The target is a transcriptional regulator of the ArsR family from Halomicrobium.

Target sequence: MSQSQPAPERQDSNRIYHVLSNKHAREILRQIATDSKTIQDLTAVCSASRVTIYRQLDRLQEAGLVSTQMSYDPDGHHRRTYRARHAEITIAVGHEGLTVDIDHRCQ

Starting antibody Fv, VH and VL: VH: QVQLQESGPGLVKPSETLSLTCTVSGGLDSDAYYSWIRQPPGKGLEWIGYIYVFGNKYYNPSLKSRVTISVDTSKKQFSLKLSSVTAADTAVYYCARFDDDDDDTLTEIWGQGTMVTVSS VL: QSALTQPASVSGSPGQSITISCTGTSSDNGDIDVVSWYQQHPGKAPKFMIYDVSKRPSGVSNRFSGSKSGNTASLTISGLQAEDEADYYCSSYVIGSDGAFGGGTKLTVL

Predicted structure:
Amino acid sequence: MSQSQPAPERQDSNRIYHVLSNKHAREILRQIATDSKTIQDLTAVCSASRVTIYRQLDRLQEAGLVSTQMSYDPDGHHRRTYRARHAEITIAVGHEGLTVDIDHRCQ
Amino acid sequence: QVQLQESGPGLVKPSETLSLTCTVSGGLDSDAYYSWIRQPPGKGLEWIGYIYVFGNKYYNPSLKSRVTISVDTSKKQFSLKLSSVTAADTAVYYCARFDDDDDDTLTEIWGQGTMVTVSS
Amino acid sequence: QSALTQPASVSGSPGQSITISCTGTSSDNGDIDVVSWYQQHPGKAPKFMIYDVSKRPSGVSNRFSGSKSGNTASLTISGLQAEDEADYYCSSYVIGSDGAFGGGTKLTVL
């Protein structure tokens, strides 16, 4: 294994670590924290390319930190919007190593 | 430099499963997407699907019922299985890696391709 | 599912500029959010030339440029050279939906 992959047991719990280590993923979360946004909205405010934004949104959805839905413009056009799922993430360092818990019941 | 190499049988019988492996020098990167693309002789390119190492998969809807893409990080490989093949599945098959970094620089690296013929 | 339409062929003389179009099938919303362009010489794997409509990967000549207007993306090759003779493909890619390649355009340099 050439990369620092976690042990098999820890791979599912490390999904959150991997996505949050990316600066563009963190910027996207900041931008959608209170209001949903489209890709067009995000490309206007984030420094990342559209391809990068699509990829980070996919990773954020897989980690359970972003949800998506279709909405309609007043003109009747369909567009996909992205909203942060509020969560409390707890990282603990103990004698069994690192643990990560995510709790969506905050607020 | 990362290199990709396709391997597998060049000849597959109709109704059987086409099985290919792509070996990635240096191993699979957790921040990259790994794709299969094909090109029938004399025709254009067709996406088959892609996989993200943490499990996100996407398959071309026209092929989705017959396609499985999987990874084996310990062997530095990702693979394609395409079931129930017909002569229409005869093509050059390419594997590819899409990589982005924190500087928003994209790289895309393709294997050289391998010809698979579906014939009795 | 043919999402992207390209002309079958284009031609130009050395030193000229040429443009290859790639048109999506949808309405005023534009299905072409993300467009890449590939160059393929005979017997070779495609080479990644343009991504995100207009960005060039490292090592790609600035003679190659991309743009989009409405539902049509364009690849422009300036200062046409003999080695530019190849097949060119556009591709659209939106995670969670269909990826597609255009049918390809054969560029002939006269």
């Amino acid at each position: 294994m050439s990369q620092s992959q976690p042990a098999p047991e820890r791979q599912d719990s490390n999904r959150i670590y991997h996505v949050l280590s990316n600066k563009h993923a963190r910027e996207i979360l900041r931008q959608i924290a209170t209001d949903s946004k489209t890709i067009q909205d995000l490309t206007a405010v984030c420094s990342a390319s559209r391809v990068t934004i699509y990829r980070q949104l996919d990773r954020l959805q897989e980690a359970g930190l972003v949800s998506t839905q279709m909405s309609y413009d007043p003109d009747g056009h369909h567009r996909r919007t992205y909203r942060a799922r509020h969560a409390e993430i707890t990282i603990a360092v103990g004698h069994e190593g690192l643990t990560v818990d995510i709790d969506h019941r905050c607020q | 430099q990362v290199q990709l190499q396709e391997s597998g049988p060049g000849l597959v019988k109709p109704s059987e499963t086409l099985s290919l492996t792509c070996t990635v020098s240096g191993g699979l990167d957790s921040d990259a997407y790994y794709s299969w693309i094909r090109q029938p002789p004399g025709k254009g390119l067709e996406w088959i699907g892609y996989i993200y190492v943490f499990g996100n998969k996407y398959y071309n809807p026209s092929l989705k019922s017959r396609v499985t893409i999987s990874v084996d990080t310990s062997k530095k490989q990702f693979s394609l299985k395409l079931s129930s093949v017909t002569a229409a599945d005869t093509a050059v098959y390419y594997c590819a890696r899409f990589d982005d970094d924190d500087d928003d620089t994209l790289t895309e690296i393709w294997g050289q391709g391998t010809m698979v013929t579906v014939s009795s | 599912q043919s999402a992207l339409t390209q002309p079958a062929s284009v031609s130009g003389s050395p030193g000229q500029s040429i443009t290859i179009s790639c048109t999506g099938t949808s309405s005023d919303n534009g299905d072409i959010d993300v467009v890449s362009w590939y160059q393929q010489h005979p017997g070779k794997a495609p080479k990644f030339m343009i991504y995100d409509v207009s960005k060039r990967p490292s090592g790609v000549s600035n003679r190659f440029s991309g743009s989009k207007s409405g539902n049509t993306a364009s690849l422009t090759i300036s200062g046409l050279q003999a080695e530019d003779e190849a097949d060119y493909y556009c591709s659209s890619y939106v995670i969670g939906s269909d990826g597609a390649f255009g049918g390809g355009t054969k560029l002939t340099v006269l």

All structures described here are computed models, and every judgment about binding rests on calculated assessments of the interface, not on laboratory measurement.

The first trial made two replacements in CDR-H2 of VH, Y to S at position 52 and N to T at position 56, with residues numbered sequentially along each chain. The starting model was too uncertain to assign either old side chain a partner on the target. The binder bearing Y52S and N56T was predicted to perform about like the best design so far, so the starting design was kept. The new S52 and T56 could not be placed with confidence either, so the contacts offer no explanation.

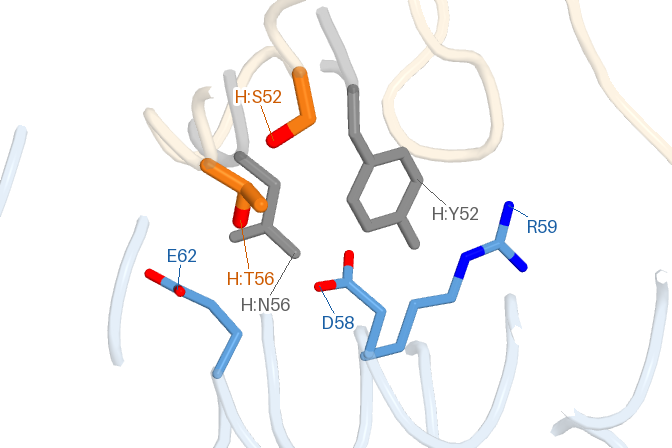
Close-up of VH Y52S and N56T, with the old side chains gray, the new ones orange and target residues D58, R59 and E62 blue. These views use one predicted model apiece and draw its polar contacts as dashes; the description keeps to bonds found in a majority of the models.

The next trial, again from the starting design, combined F to Y at position 54 of VH, in CDR-H2, with I to E at position 32 of VL, in CDR-L1. Neither old residue had a reliable contact. If the binder took on F54Y and I32E, its engagement with the target was predicted to be greatly enhanced, and both were carried forward. Y54 now lay against the target's N14 and H18, while E32 formed a salt bridge with the target's R50. Pairing an acid with an arginine probably helped, but the two replacements were not tested apart.

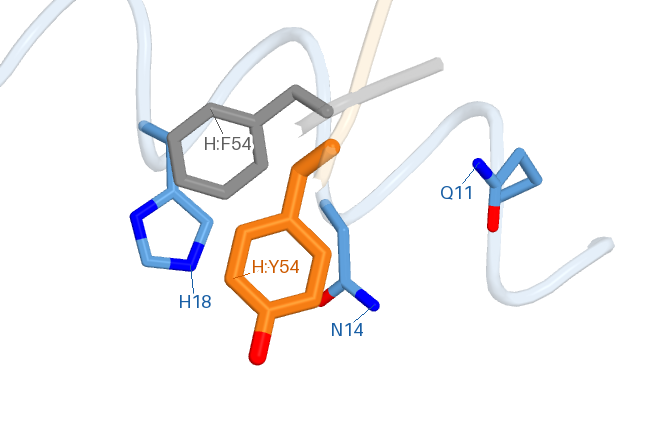
Close-up of VH F54Y, with the old binder laid onto the new pose and target residues Q11, N14 and H18 drawn.

Two VH aspartates were replaced next: D to H at position 31 in CDR-H1, and D to S at position 101 in CDR-H3. D31 hydrogen-bonded and packed against the target's N22 and formed a salt bridge with its R59. D101 lay against A48 and S49, its side chain hydrogen-bonding to S49, the S49 backbone and T52, and its backbone to H24 and T52. For this target, D31H with D101S was predicted to be strongly unfavorable, and the best design so far stayed unchanged. H31 rested against S21 and N22, without the salt bridge, and S101 kept only a slight contact with H24. Neighboring D99 and D100 also lost contacts. Removing two negative charges near R59, K23 and H24 likely contributed.

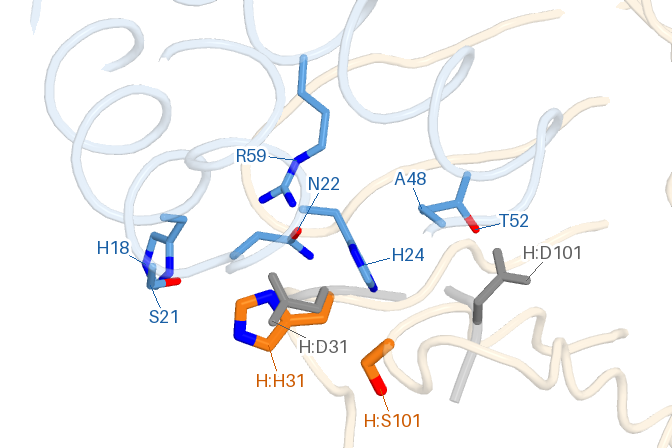
Close-up of VH D31H and D101S, with target residues H18, S21, N22, H24, A48, T52 and R59 drawn.

The following trial replaced L with W at position 106 of VH, in CDR-H3, and D with Q at position 52 of VL, in CDR-L2. L106 packed against the target's V51. D52 packed against R50, formed a salt bridge with it and hydrogen-bonded to its backbone. The binder bearing L106W and D52Q was predicted to engage the target far less tightly than the best design so far, and was dropped. Neither new side chain could be placed reliably. Glutamine is polar but uncharged, so it could not replace the salt bridge to R50; the tryptophan's share of the loss is unknown.

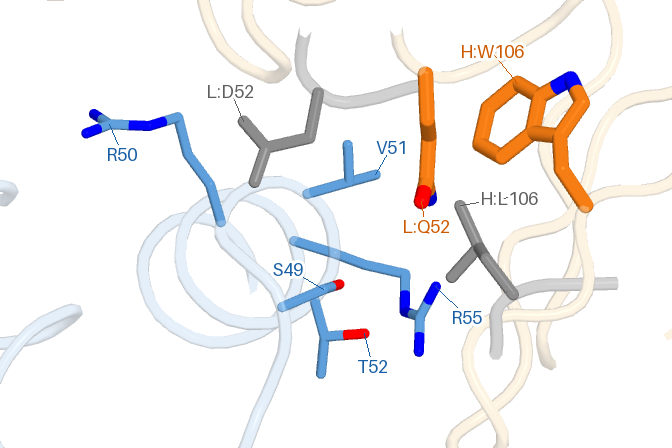
Close-up of VH L106W and VL D52Q, with target residues S49, R50, V51, T52 and R55 drawn.

Next came Y to E at position 33 of VH, in CDR-H1, and F to L at position 98, in CDR-H3. Y33 packed against and hydrogen-bonded to the target's R55, which F98 only grazed. It was the variant with Y33E and F98L that was assessed here, and its predicted binding was stronger than that of the best design so far; both replacements were kept. E33 made only slight contact with R55, but the L98 and D31 backbones and the Y52 side chain now hydrogen-bonded to it, and D99 formed a salt bridge with it. D100 lost its contacts with N22 and H24. Added negative charge near R55 may have helped, although E33 itself formed no salt bridge.

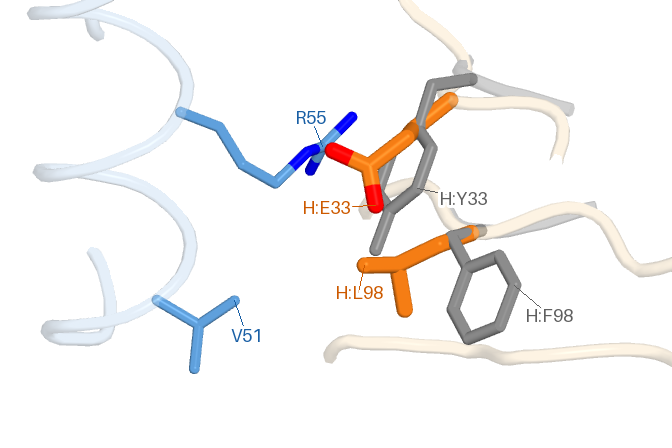
Close-up of VH Y33E and F98L, with target residues V51 and R55 drawn.

Attention then moved to CDR-L1 of VL, with D to Y at position 31 and V to T at position 34. D31 packed against the target's Y54 and formed a salt bridge with R80; V34 packed against R50, V51 and Y54. D31Y with V34T was likely, relative to the best design so far, to be beneficial for binding the target, and both were carried forward. Y31 had no steady partner, and T34 kept V51 and Y54. The salt bridges from E32 and D52 to R50 disappeared, but D33 formed one instead, and D52 gained a hydrogen bond to the V51 backbone. This exchange of contacts does not clearly explain the gain.

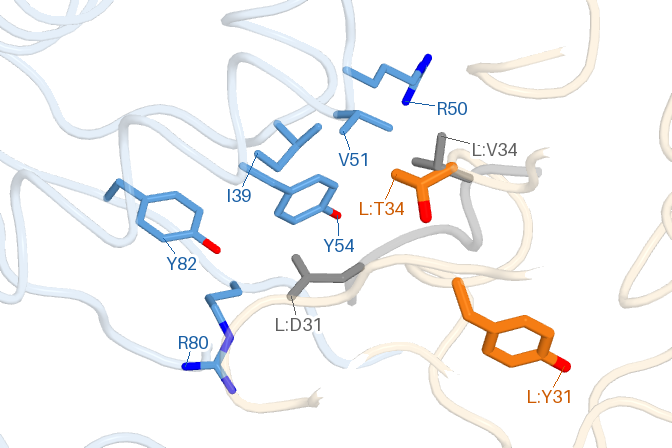
Close-up of VL D31Y and V34T, with target residues I39, R50, V51, Y54, R80 and Y82 drawn.

A further trial paired D to G at position 31 of VH, in CDR-H1, with D to N at position 33 of VL, in CDR-L1. The VH aspartate contacted and hydrogen-bonded to the target's N22, formed a salt bridge with R59 and hydrogen-bonded through its backbone to R55. The VL aspartate packed against R50 and formed a salt bridge with it. The binder bearing D31G and D33N was predicted to underperform the best design so far by a wide margin, and was set aside. G31 kept only the backbone hydrogen bond, and N33 had no steady contact. The loss of two acids facing arginines is a likely reason.

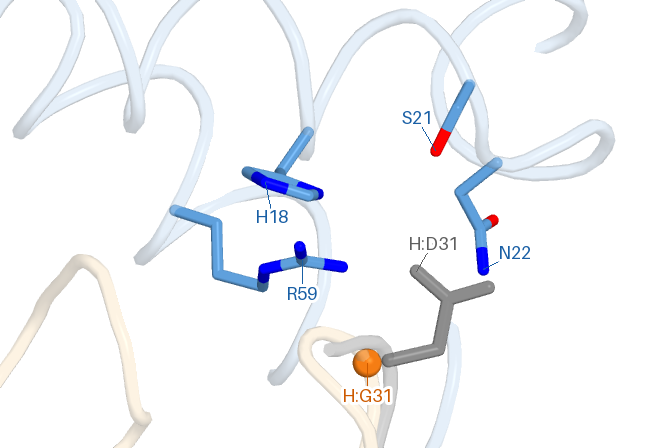
Close-up of VH D31G, with target residues H18, S21, N22 and R59 drawn.

The next replacements were D to N at position 100 of VH, in CDR-H3, and K to R at position 55 of VL, in CDR-L2. D100 packed against and hydrogen-bonded to the target's T52 and formed a salt bridge with R55; K55 lightly met S49. If the binder took on D100N and K55R, its engagement with the target was predicted to be impaired, so neither was kept. N100 retained the hydrogen bond to T52 but not the salt bridge. R55 of VL settled against S49, while D33 of VL lost its contacts with R50. Asparagine's lack of charge probably mattered.

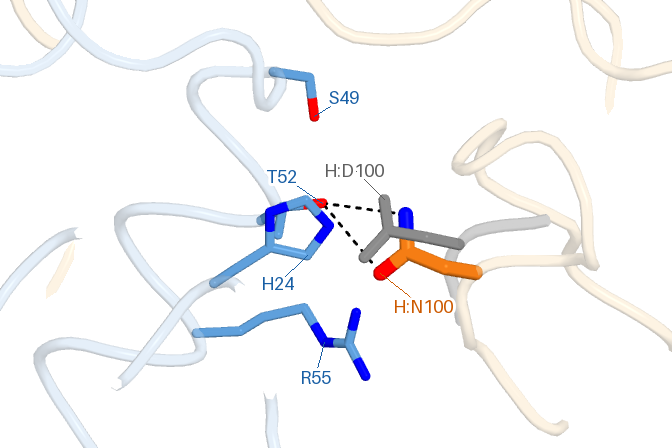
Close-up of VH D100N, with target residues H24, S49, T52 and R55 drawn.

Three VH replacements were then combined: S to H at position 30 in CDR-H1, and Y to S at 54 and N to Y at 56 in CDR-H2. S30 packed against and hydrogen-bonded to the target's H18, with a backbone hydrogen bond to R59. Y54 packed against N14 and H18, and N56 against E62. For this target, the combination S30H, Y54S and N56Y was predicted to be strongly unfavorable, and the best design so far remained in place. The pose shifted: H30 had no steady contact, S54 kept H18 but lost N14, and Y56 reached H18, R59 and E62. The smaller serine probably covered less surface, but the shift prevents assigning blame.

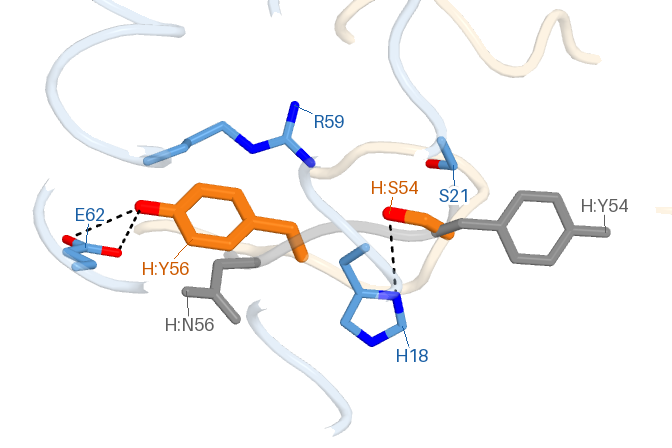
Close-up of VH Y54S and N56Y, with the old binder laid onto the new pose and target residues H18, S21, R59 and E62 drawn.

Another trial joined Y to E at position 54 of VH, in CDR-H2, D to W at position 99 of VH, in CDR-H3, and I to L at position 95 of VL, in CDR-L3. Y54 packed against the target's N14 and H18, D99 formed a salt bridge with R55, and I95 packed against Y54 and L57. The binder bearing Y54E, D99W and I95L was predicted to engage the target more tightly than the best design so far, and all three were carried forward. E54 contacted N14, R15 and H18, formed a salt bridge with R59 and hydrogen-bonded through its backbone to N14. W99 only grazed R55, while L95 reached Y54, D58 and Y82. The new acid-arginine pair plausibly helped, though no replacement was isolated.

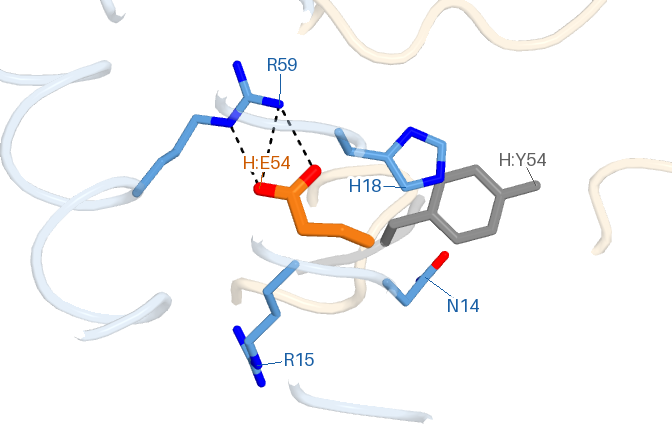
Close-up of VH Y54E, with target residues N14, R15, H18 and R59 drawn.

CDR-L3 of VL was changed next, with Y to R at position 93 and L to S at position 95. Y93 packed against the target's V51, Y54 and R55, and L95 against Y54, D58 and Y82. It was the variant with Y93R and L95S that was assessed here, and its predicted binding was about on par with that of the best design so far, which was retained. R93 made only slight contact with R55, and S95 hydrogen-bonded to D58. The contacts do not explain why losing so much packing cost so little.

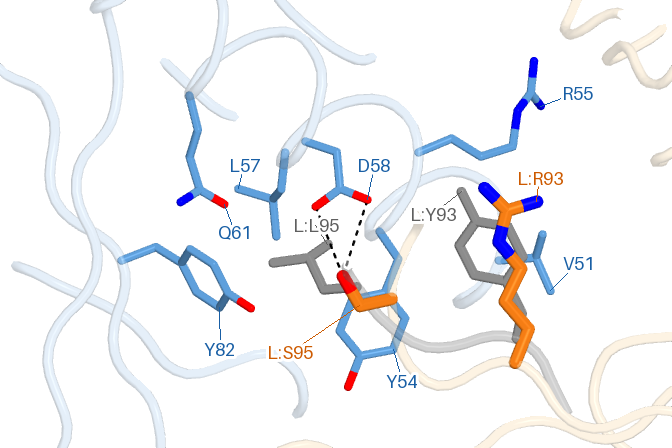
Close-up of VL Y93R and L95S, with target residues V51, Y54, R55, L57, D58, Q61 and Y82 drawn.

The next pair was Y to L at position 52 of VH, in CDR-H2, and Y to W at position 51 of VL, in the framework. VH Y52 hydrogen-bonded to the target's R55 and packed against R59; VL Y51 packed against S49. Relative to the best design so far, Y52L with Y51W was likely to be strongly detrimental to binding the target, and was rejected. Neither new residue could be placed reliably. Leucine cannot make the tyrosine's side-chain hydrogen bond, a probable part of the loss.

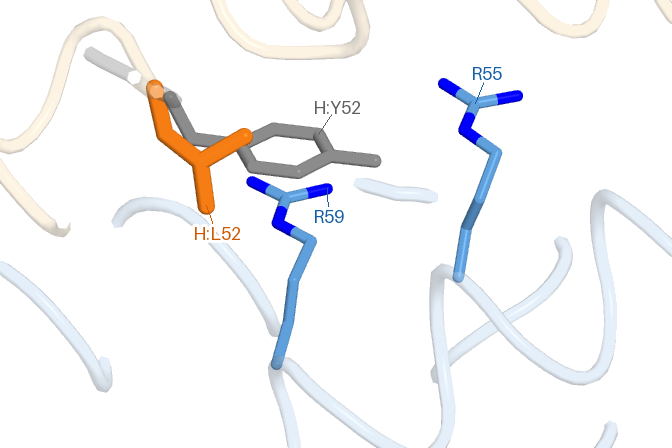
Close-up of VH Y52L, with the variant laid onto the earlier design's pose and target residues R55 and R59 drawn.

Three VH positions changed together in the next trial: E to Y at 54 and N to S at 56, both in CDR-H2, and W to E at 99 in CDR-H3. E54 held N14, R15, H18 and R59 of the target as before; N56 hydrogen-bonded to D58 and packed against E62; W99 grazed R55. The binder bearing E54Y, N56S and W99E was predicted to underperform the best design so far by a wide margin, and was not adopted. Y54 kept only N14 and H18, S56 turned wholly to E62, and E99 still only grazed R55. D100 also lost its salt bridge with R55. Losing the charge pair with R59 likely hurt.

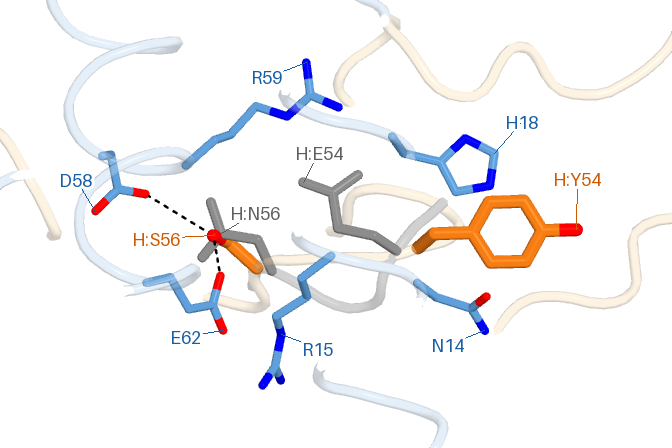
Close-up of VH E54Y and N56S, with target residues N14, R15, H18, D58, R59 and E62 drawn.

Then came D to Y at position 31 of VH, in CDR-H1, with K to Q at position 55 of VL, in CDR-L2. D31 packed against and hydrogen-bonded to the target's N22, with a backbone hydrogen bond to R55; K55 touched S49 lightly. If the binder took on D31Y and K55Q, its engagement with the target was predicted to be severely impaired, and the best design so far stood. The binder adopted a different pose, with Y31 against R55 and D58, hydrogen-bonded to D58, and Q55 without a steady partner. The larger, uncharged tyrosine may not suit the space by N22.

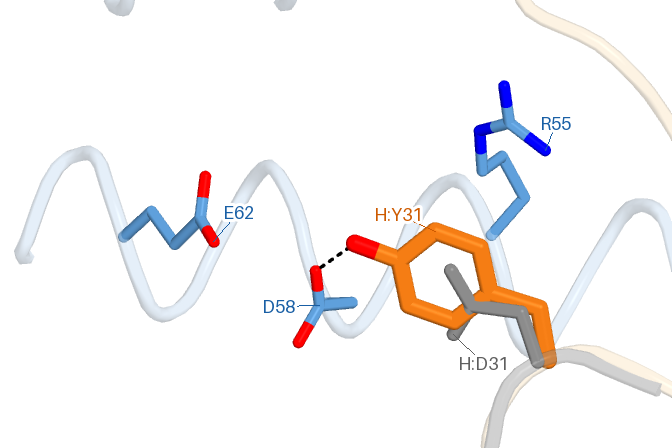
Close-up of VH D31Y, with the old binder laid onto the new pose and target residues R55, D58 and E62 drawn.

The following trial changed Y to V at position 52 and G to S at position 55 of VH, both in CDR-H2, and T to N at position 34 of VL, in CDR-L1. Y52 hydrogen-bonded to the target's R55 and packed against R59, G55 lightly met R15, and T34 packed against R50, V51 and Y54. For this target, Y52V, G55S and T34N together were predicted to be strongly unfavorable, and none was kept. V52 kept R59 but not the hydrogen bond to R55, S55 brushed R59, and N34 touched its old partners only weakly. E54 also lost its salt bridge with R59. Valine's inability to hydrogen-bond through its side chain is one likely factor.

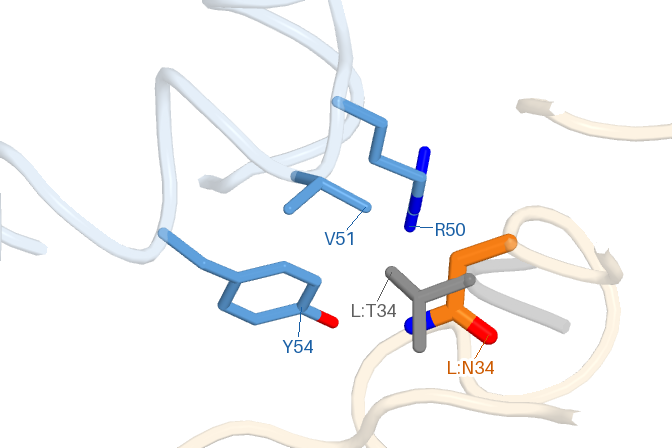
Close-up of VL T34N, with target residues R50, V51 and Y54 drawn.

Next, S to Y at position 30 in CDR-H1 and Y to N at position 50 in CDR-H2 of VH were joined by Y to M at position 93 in CDR-L3 of VL. S30 packed against the target's H18 and hydrogen-bonded through its backbone to R59; Y50 hydrogen-bonded to D58; Y93 packed against V51, Y54 and R55. The binder bearing S30Y, Y50N and Y93M was predicted to engage the target less tightly than the best design so far, and was dropped. Y30 preserved both contacts, N50 had no steady partner, and M93 kept only V51. The shorter asparagine probably failed to reach D58.

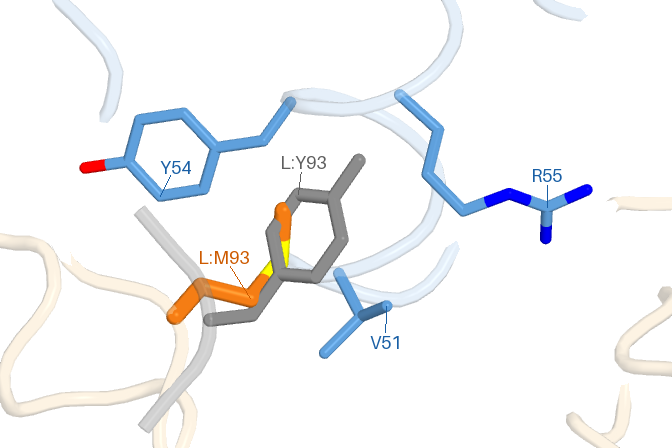
Close-up of VL Y93M, with target residues V51, Y54 and R55 drawn.

Two VH acids were replaced in the next trial, E to L at position 54 in CDR-H2 and D to T at position 104 in CDR-H3. E54 contacted N14, R15 and H18 of the target and formed a salt bridge with R59. D104 formed a salt bridge with K23, hydrogen-bonded to H24 and S47, and packed against H24. It was the variant with E54L and D104T that was assessed here, and its predicted binding was far weaker than that of the best design so far, which was kept. Neither new residue could be placed reliably. Loss of both acidic charges is the likeliest reason.

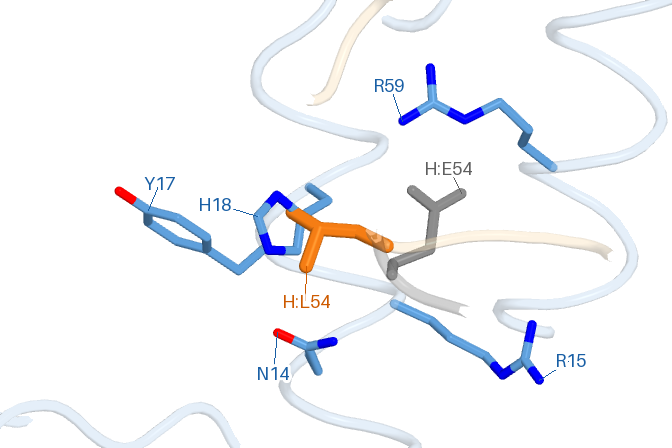
Close-up of VH E54L, with the variant laid onto the earlier design's pose and target residues N14, R15, Y17, H18 and R59 drawn.

Another trial combined E to T at position 54 in CDR-H2 and L to I at position 98 in CDR-H3 of VH with Y to L at position 93 in CDR-L3 of VL. E54 made the contacts just described, L98 hydrogen-bonded through its backbone to the target's R55, and Y93 packed against V51, Y54 and R55. Relative to the best design so far, E54T, L98I and Y93L together were likely to be strongly detrimental to binding the target, and were rejected. The pose shifted: T54 kept only H18, I98 had no steady contact, and L93 kept only Y54. Threonine's lack of charge probably contributed.

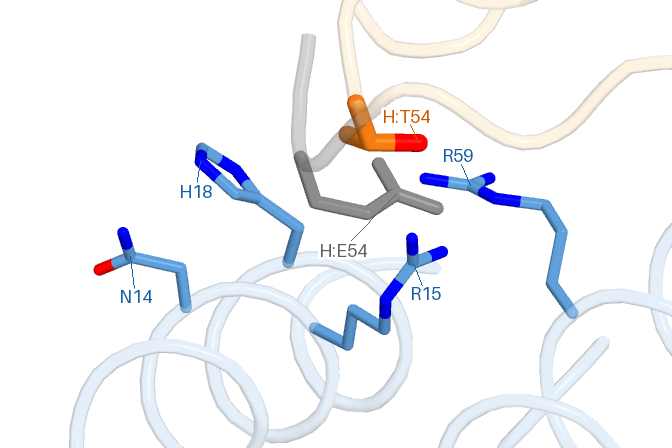
Close-up of VH E54T, with target residues N14, R15, H18 and R59 drawn.

The overall best was therefore the design that gained VH Y54E and D99W with VL I95L, predicted to be far better than the start. Its other replacements were VH Y33E and F98L, and VL D31Y, I32E and V34T.

Final antibody Fv, VH and VL: VH: QVQLQESGPGLVKPSETLSLTCTVSGGLDSDAEYSWIRQPPGKGLEWIGYIYVEGNKYYNPSLKSRVTISVDTSKKQFSLKLSSVTAADTAVYYCARLWDDDDDTLTEIWGQGTMVTVSS VL: QSALTQPASVSGSPGQSITISCTGTSSDNGYEDTVSWYQQHPGKAPKFMIYDVSKRPSGVSNRFSGSKSGNTASLTISGLQAEDEADYYCSSYVLGSDGAFGGGTKLTVL

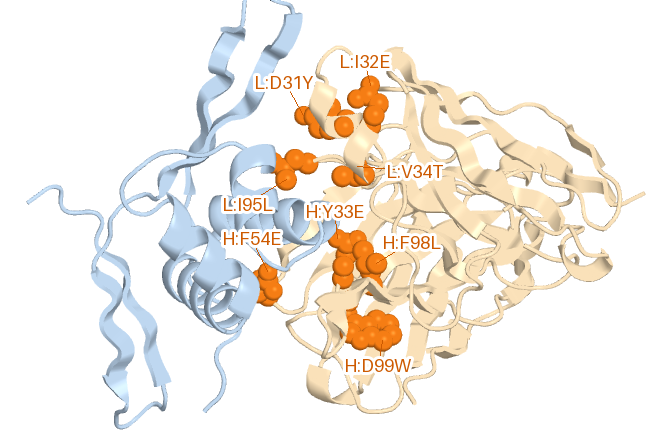
The whole final complex, with the target pale blue, the binder pale orange and the side chains that differ from the start shown as orange spheres.

The predictions favor a binder that sets acidic side chains against this target's basic patch. In VH, they favor E54 near R59, D100 near R55, D104 near K23 and H24, and D31 beside N22; in VL, D33 and D52 near R50. Every trial that removed one of these acids ranked worse, although each included another replacement. Acid is not needed everywhere, since W at VH 99 belonged to the best design.

Tyrosines at VH 52 and 50 are favored for hydrogen bonds to R55 and D58. Once the pose was confident, both trials that put an aliphatic residue at 52 fared far worse. L98 offers a backbone hydrogen bond to R55, and L106 packs against V51. In VL, T34 and L95 suit the surface around V51 and Y54, but the evidence at 93 and 95 is mixed, because R93 with S95 cost almost nothing.

The predictions advise against neutral replacements for the key acids, and against Y, S, L or T in place of E at VH 54. They also give reason for caution with W at VH 106 and N at VL 34, whose individual effects remain unresolved.